Engineer: The target is a head decoration protein from Bacillales: MNLVSNVSEFKYDSLIANVSFPIQTAAIALASGNGLLVRGSVLGKTADNSIILVGGETTATAEFILAEDVDTGDTAGSTVNAIVYVSGAFNRNALVFDGTATANDCEEDLKKFGIYLKAVL

The starting design is a 66-residue minibinder: LRALVKRSRRRMYRAVRSMIVVLIQMLQQVPPGSEEAREIERRIERLREYARSMDEVFEEILEALQ

Modelled complex:
Amino acid sequence: MNLVSNVSEFKYDSLIANVSFPIQTAAIALASGNGLLVRGSVLGKTADNSIILVGGETTATAEFILAEDVDTGDTAGSTVNAIVYVSGAFNRNALVFDGTATANDCEEDLKKFGIYLKAVL
Amino acid sequence: LRALVKRSRRRMYRAVRSMIVVLIQMLQQVPPGSEEAREIERRIERLREYARSMDEVFEEILEALQ
């Protein structure tokens, strides 16, 4: 076990706000062709049940938060597997959206699924 | 002209998202709740407010171009 090298890789988790709420994950299939999506990206379902980043020109209802970086590639028409959070308490300022969407726009939709957004003041 | 305005809007969205991602990565380098973390989070909020303000301008221009 090499503890010394791990010190240089230490990072704070900016996304999870607290662990008082149950954090649950799931594996889902994301729509391809949206490039690199980072941990904290807010994802949602379109009318056709495709799962994409929330906030772009295609309407998607926020439902998930991406748990790890995923490269969805440059070619649409397929899917990419990803691990997402389906419940928990998350830092609203560490979320990533498409377009001009904000945490305020998505907060009510996410609450319906057990995802709560917190601010660190 | 409408196509030019829409293309400019998409370029603005991508630039803002890229800057926010960088700020989130910087946020991981400081303790949660620290003064440094709060300043980074304020910058993220400013970028989001900027994008919303610009989007309102783009929408006004698009309505005028119908």

How does it sit?

Analyst: It has two helices joined by a loop, but no reliable placement on the target. All structures and binding effects here are computed, not measured.

Engineer: What does R17F do in the first helix?

Analyst: With no settled contacts to start from, it is predicted to weaken binding. The placement stays uncertain, so contacts offer no explanation.

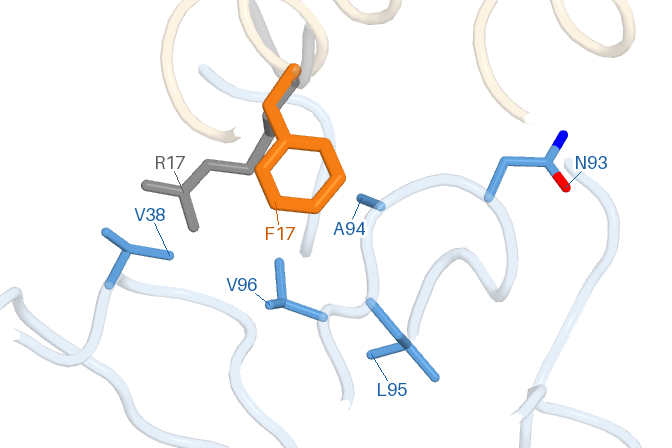
R17F near target V38 and N93–V96, with the old binder overlaid on the new pose (old side chain gray, new orange, target blue). The close-ups each come from a single predicted structure, whose polar contacts are dashed; the text counts only contacts that most of the models share.

Engineer: And P31N, in the loop?

Analyst: Predicted binding weakens. Neither version has a dependable pose to interpret.

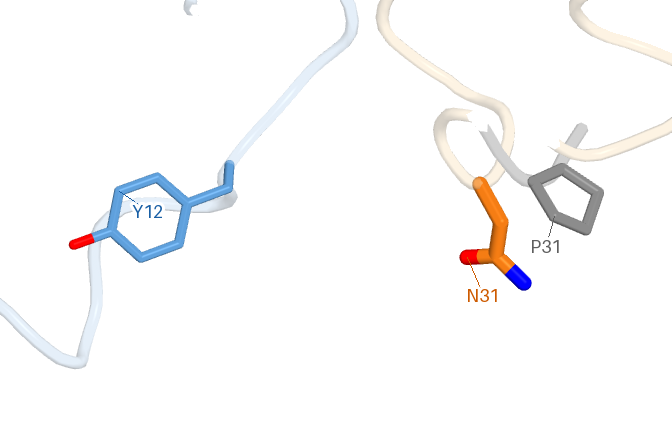
P31N with target Y12.

Engineer: What about Q28D and R38H, one in each helix?

Analyst: The pair is predicted to strengthen binding, and this design becomes the parent sequence. A defined pose emerges: binder D28 hydrogen-bonds backbone to backbone with target Y12, and also bonds to the backbone and side chain of target S14. Binder H38 rests against target L121. Either mutation could be responsible.

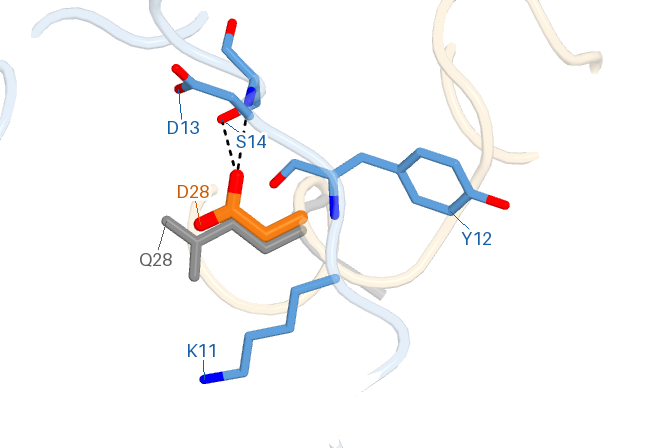
Q28D with target K11–S14.

Engineer: Binder I24 lies against target A94. How does I24M fare?

Analyst: It is predicted to weaken binding greatly. The pose becomes uncertain, suggesting that this spot suits a compact, branched side chain.

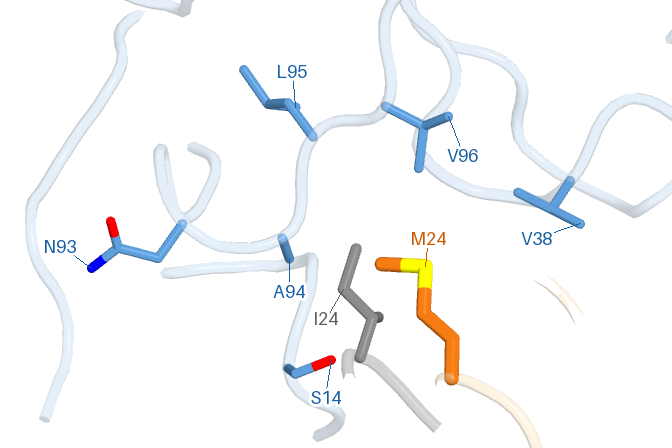
I24M with target S14, V38 and N93–V96.

Engineer: Binder A51, in the second helix, grazes target T100. What about A51N?

Analyst: Modelled binding strengthens, so the parent sequence takes it on. The new amide hydrogen-bonds to the backbone of target G99, which alanine's methyl cannot do, and that probably explains the gain.

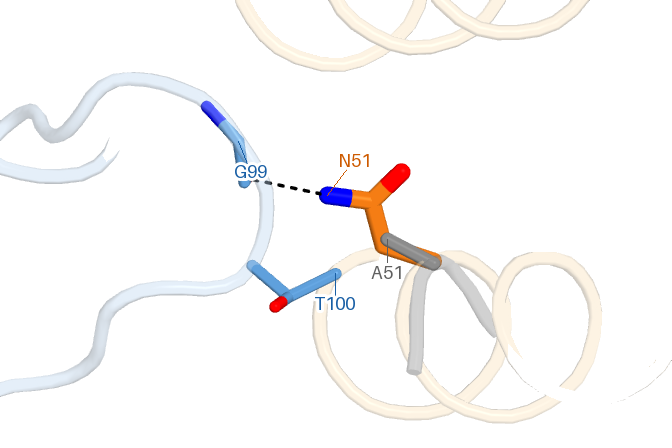
A51N with target G99 and T100.

Engineer: Binder E41 contacts target N93, and binder N51 has that new bond. What happens with E41Y plus N51S?

Analyst: Together they are predicted to weaken binding. Binder Y41 meets target N93, V120 and L121, hydrogen-bonding to target N91 and the V120 backbone. The shorter serine loses the bond to target G99, which may outweigh those additions, though the effects are not separated.

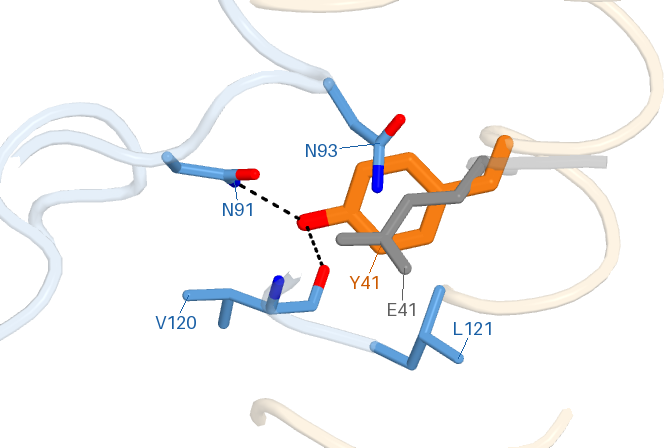
E41Y with target N91, N93, V120 and L121.

Engineer: Binder P31 leans on target Y12. What does P31G do?

Analyst: Binding is expected to weaken. Glycine makes no lasting contact, and binder D28 loses its backbone bond to target Y12. Proline's rigid ring may hold this stretch in place.

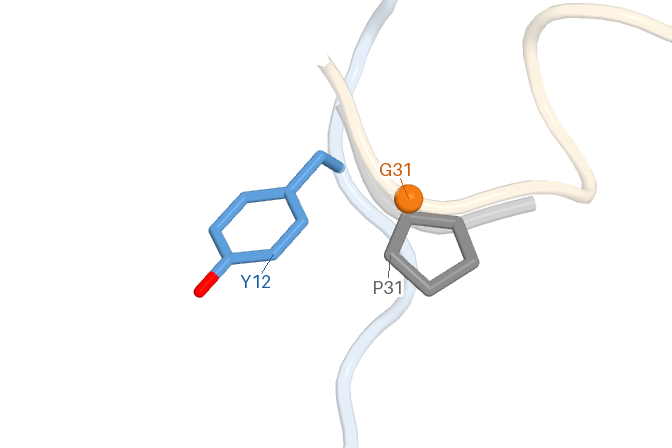
P31G with target Y12.

Engineer: And L27Q, where the leucine touches target S14?

Analyst: That is predicted to weaken binding sharply. Glutamine still touches the same serine, so the contacts leave the drop unexplained.

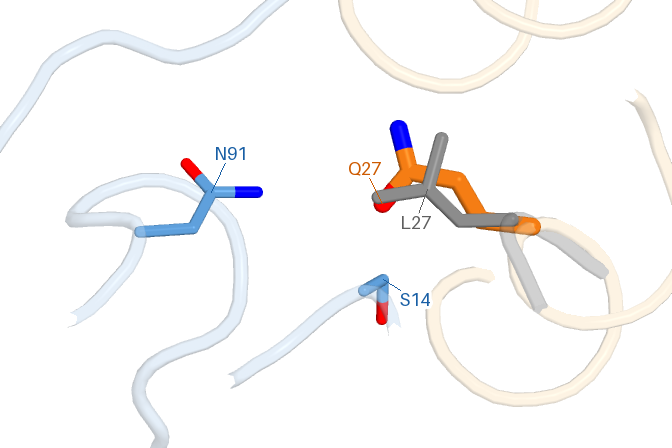
L27Q with target S14 and N91.

Engineer: Binder Y13, in the first helix, sits against target G99 and T100. What about Y13W?

Analyst: It is predicted to strengthen binding greatly and joins the parent sequence. Tryptophan spans target E57 and G99. Binder R10 now reaches target E57 too, and binder R48 gains a hydrogen bond to the target N93 backbone. The broader ring may seat both helices better.

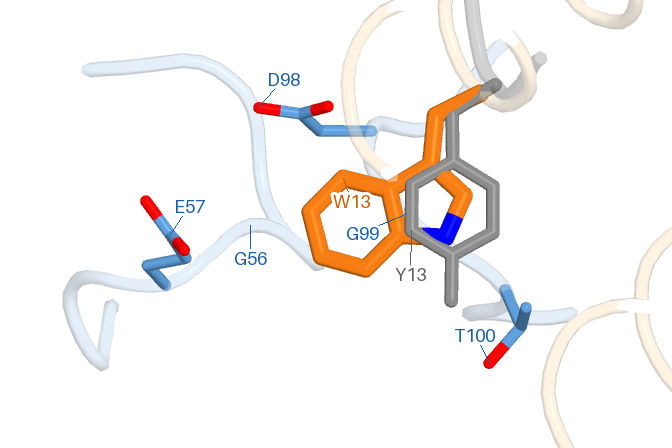
Y13W with target G56, E57 and D98–T100.

Engineer: In the binder's loop, G33 skims target V120 and L121. How does G33F do?

Analyst: Predicted binding weakens. Phenylalanine settles against target L121 while binder H38 loses that contact, so it may simply displace a useful neighbour.

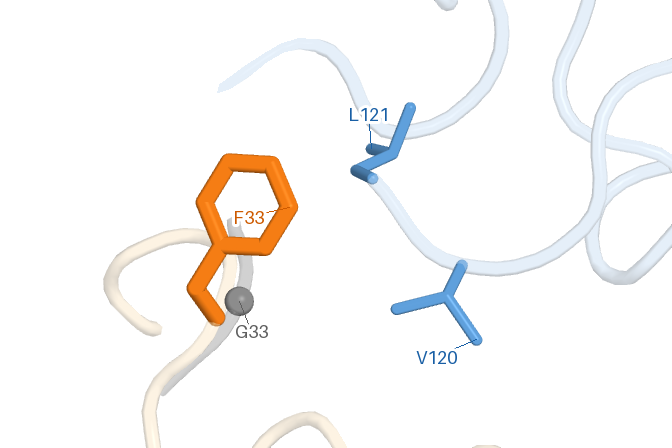
G33F with target V120 and L121.

Engineer: Binder V21 nestles against target V38 and V96. And V21M?

Analyst: A large weakening is predicted. Methionine keeps only target V38, and binder R48 loses its bond to target N93, although binder R52 picks up target T100. The longer side chain probably fits this hydrophobic patch poorly.

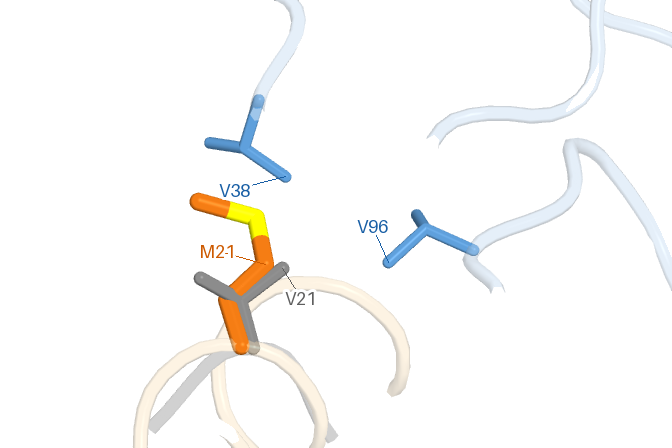
V21M with target V38 and V96.

Engineer: Binder Q29 brushes target F10, K11 and Y12. What does Q29E change?

Analyst: Predicted binding is essentially unchanged, and the parent sequence stays. Glutamate forms a salt bridge with target K11, perhaps only repaying the cost of taking those charges away from water.

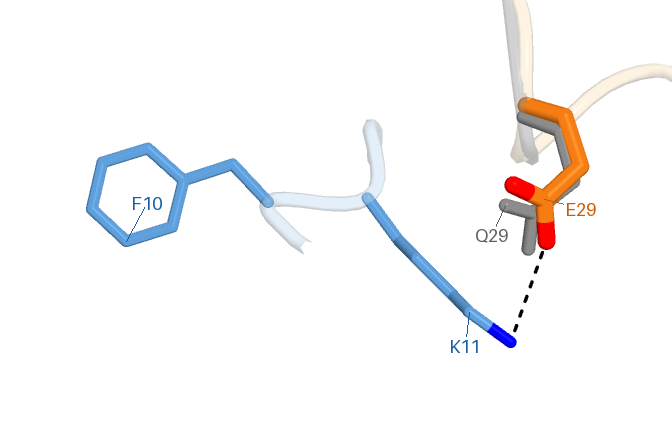
Q29E with target F10 and K11.

Engineer: Binder D28 bonds to target Y12 and S14, near the like charge of target D13, while binder N51 bonds to target G99. What about D28Y with N51Q?

Analyst: This design is predicted to weaken binding substantially. Tyrosine lies on target S14 and L15, and glutamine on target T100. Binder W13 adds target G56, and the binder L27 backbone bonds to target S14. Both mutated positions lose their hydrogen bonds, a likely cost that cannot be divided between them.

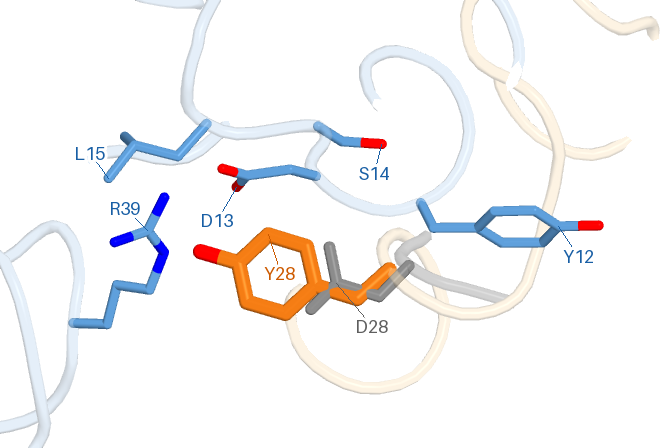
D28Y with target Y12–L15 and R39.

Engineer: And replacing that aspartate alone, with D28F?

Analyst: Modelled binding weakens. The ring contacts target D13, S14, L15, R39 and A94, but the hydrogen bonds vanish. They apparently matter more than broader packing or relief from charge repulsion.

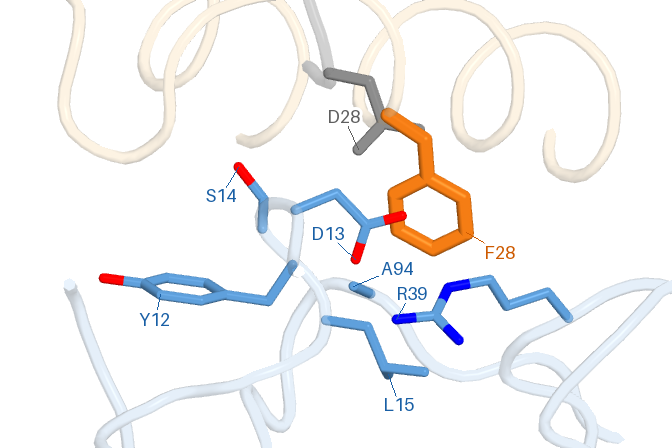
D28F with target Y12–L15, R39 and A94.

Engineer: Binder L27 still touches target S14. What does L27Q do now that the parent sequence has W13?

Analyst: Again it is predicted to weaken binding, though less severely. The contact persists, so the cause may lie in leucine's hydrophobicity or its preference for helices.

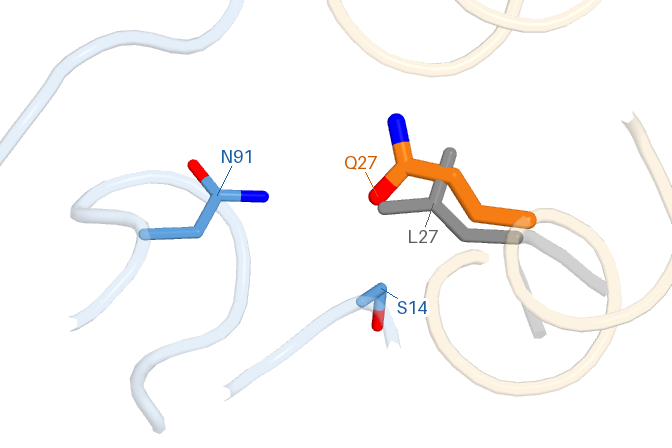
L27Q with target S14 and N91.

Engineer: Binder R48 hydrogen-bonds to the backbone of target N93 and L95. What if R48F accompanies L27Y, beside target S14?

Analyst: Computed binding weakens drastically, and no reliable pose remains. Phenylalanine cannot replace arginine's hydrogen bonds, but the tyrosine may also contribute.

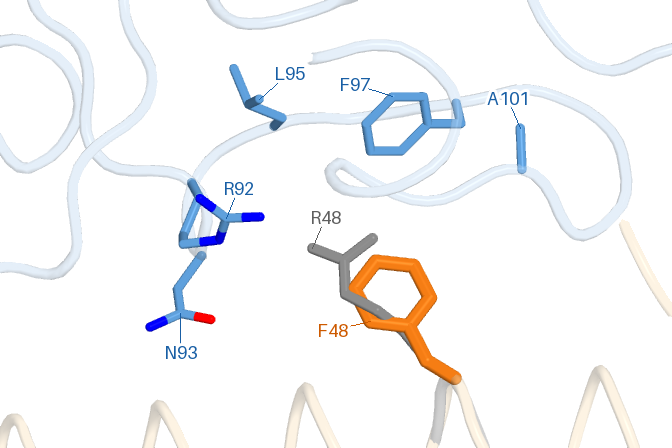
R48F overlaid on the earlier design's pose, with target R92, N93, L95 and F97.

Engineer: Binder W13 covers target E57 and G99, and binder L27 meets target S14. What about W13Y with L27G?

Analyst: They are predicted to weaken binding greatly. Tyrosine returns to target G99 and T100, and glycine holds no contact. Binder H38 loses target L121 and binder R48 its bond to target N93, though binder R9 gains a salt bridge with target E57. Undoing Y13W probably hurts, while glycine's share is unclear.

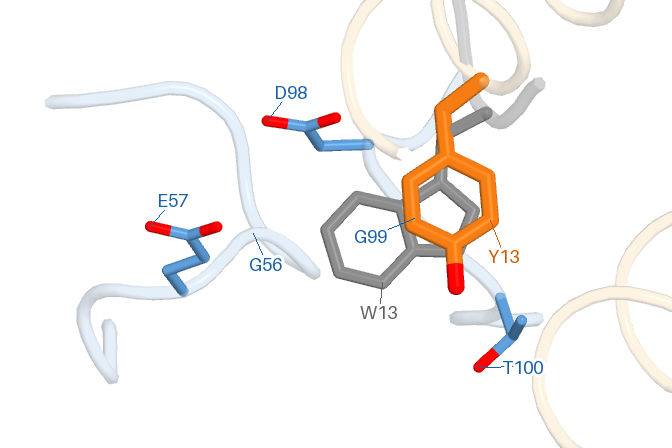
W13Y with target G56, E57 and D98–T100.

Engineer: Back at binder I24, against target A94, how does I24F fare?

Analyst: Expected binding becomes far weaker. The ring reaches target N93 through V96, and binder W13 adds target G56. However, binder V21, L27 and H38 lose target V96, S14 and L121, respectively. As with methionine, the side chain may extend too far for the helix to seat properly.

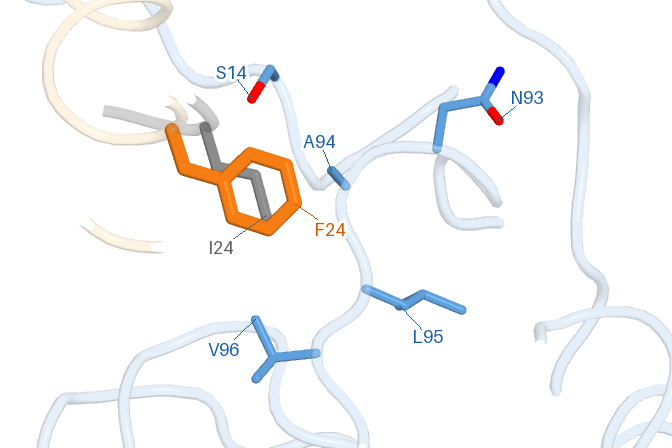
I24F with target S14 and N93–V96.

Engineer: Binder Q29 lightly touches target F10 through Y12, and binder P31 rests on that tyrosine. What do Q29L and P31W do?

Analyst: The combination is predicted to weaken binding. Neither new residue keeps a stable contact. Target Y12 loses its packing with binder P32 and its backbone bond with binder D28, whose backbone bonds to target S14 instead. The resemblance to P31G suggests that proline matters, although Q29L is not isolated.

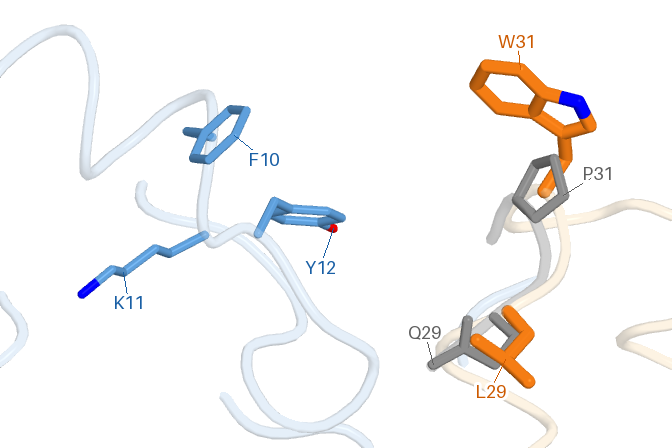
Q29L and P31W with target F10–Y12.

Engineer: Which design is best overall?

Analyst: The one carrying Y13W, Q28D, R38H and A51N, predicted to bind far more strongly than the start, with a confidently modelled interface: LRALVKRSRRRMWRAVRSMIVVLIQMLDQVPPGSEEAHEIERRIERLREYNRSMDEVFEEILEALQ

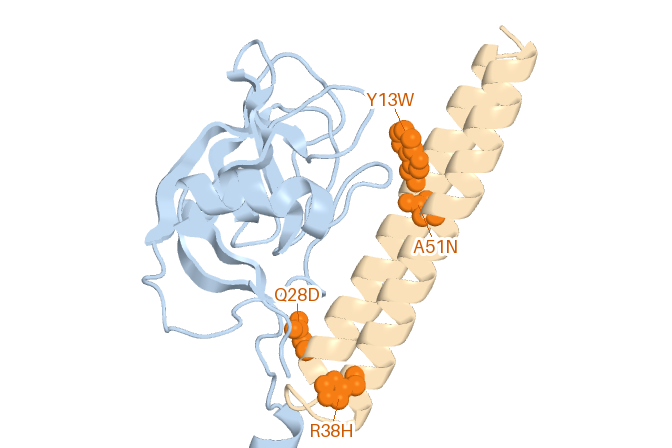
The final complex, with the target pale blue, the binder pale orange and the mutated side chains as orange spheres.

Engineer: So what does this target want from a binder?

Analyst: The predictions favor closely fitted packing along the first helix: tryptophan at 13 against target E57 and G99, compact branched residues at 21 and 24 against target V38, V96 and A94, and leucine at 27. In the loop, they favor proline at 31 against target Y12.

They also favor polar side chains that hydrogen-bond to the backbone of the target's loops: aspartate at 28 for target S14, asparagine at 51 for target G99, and probably arginine at 48 for target N93 and L95. Binder H38 contacts target L121, though its own contribution is unresolved.

They argue against longer side chains at 21 and 24, aromatics at 28 and 33, and replacing the proline at 31. Added contacts tend not to help predicted binding when they cost existing hydrogen bonds or displace neighbours.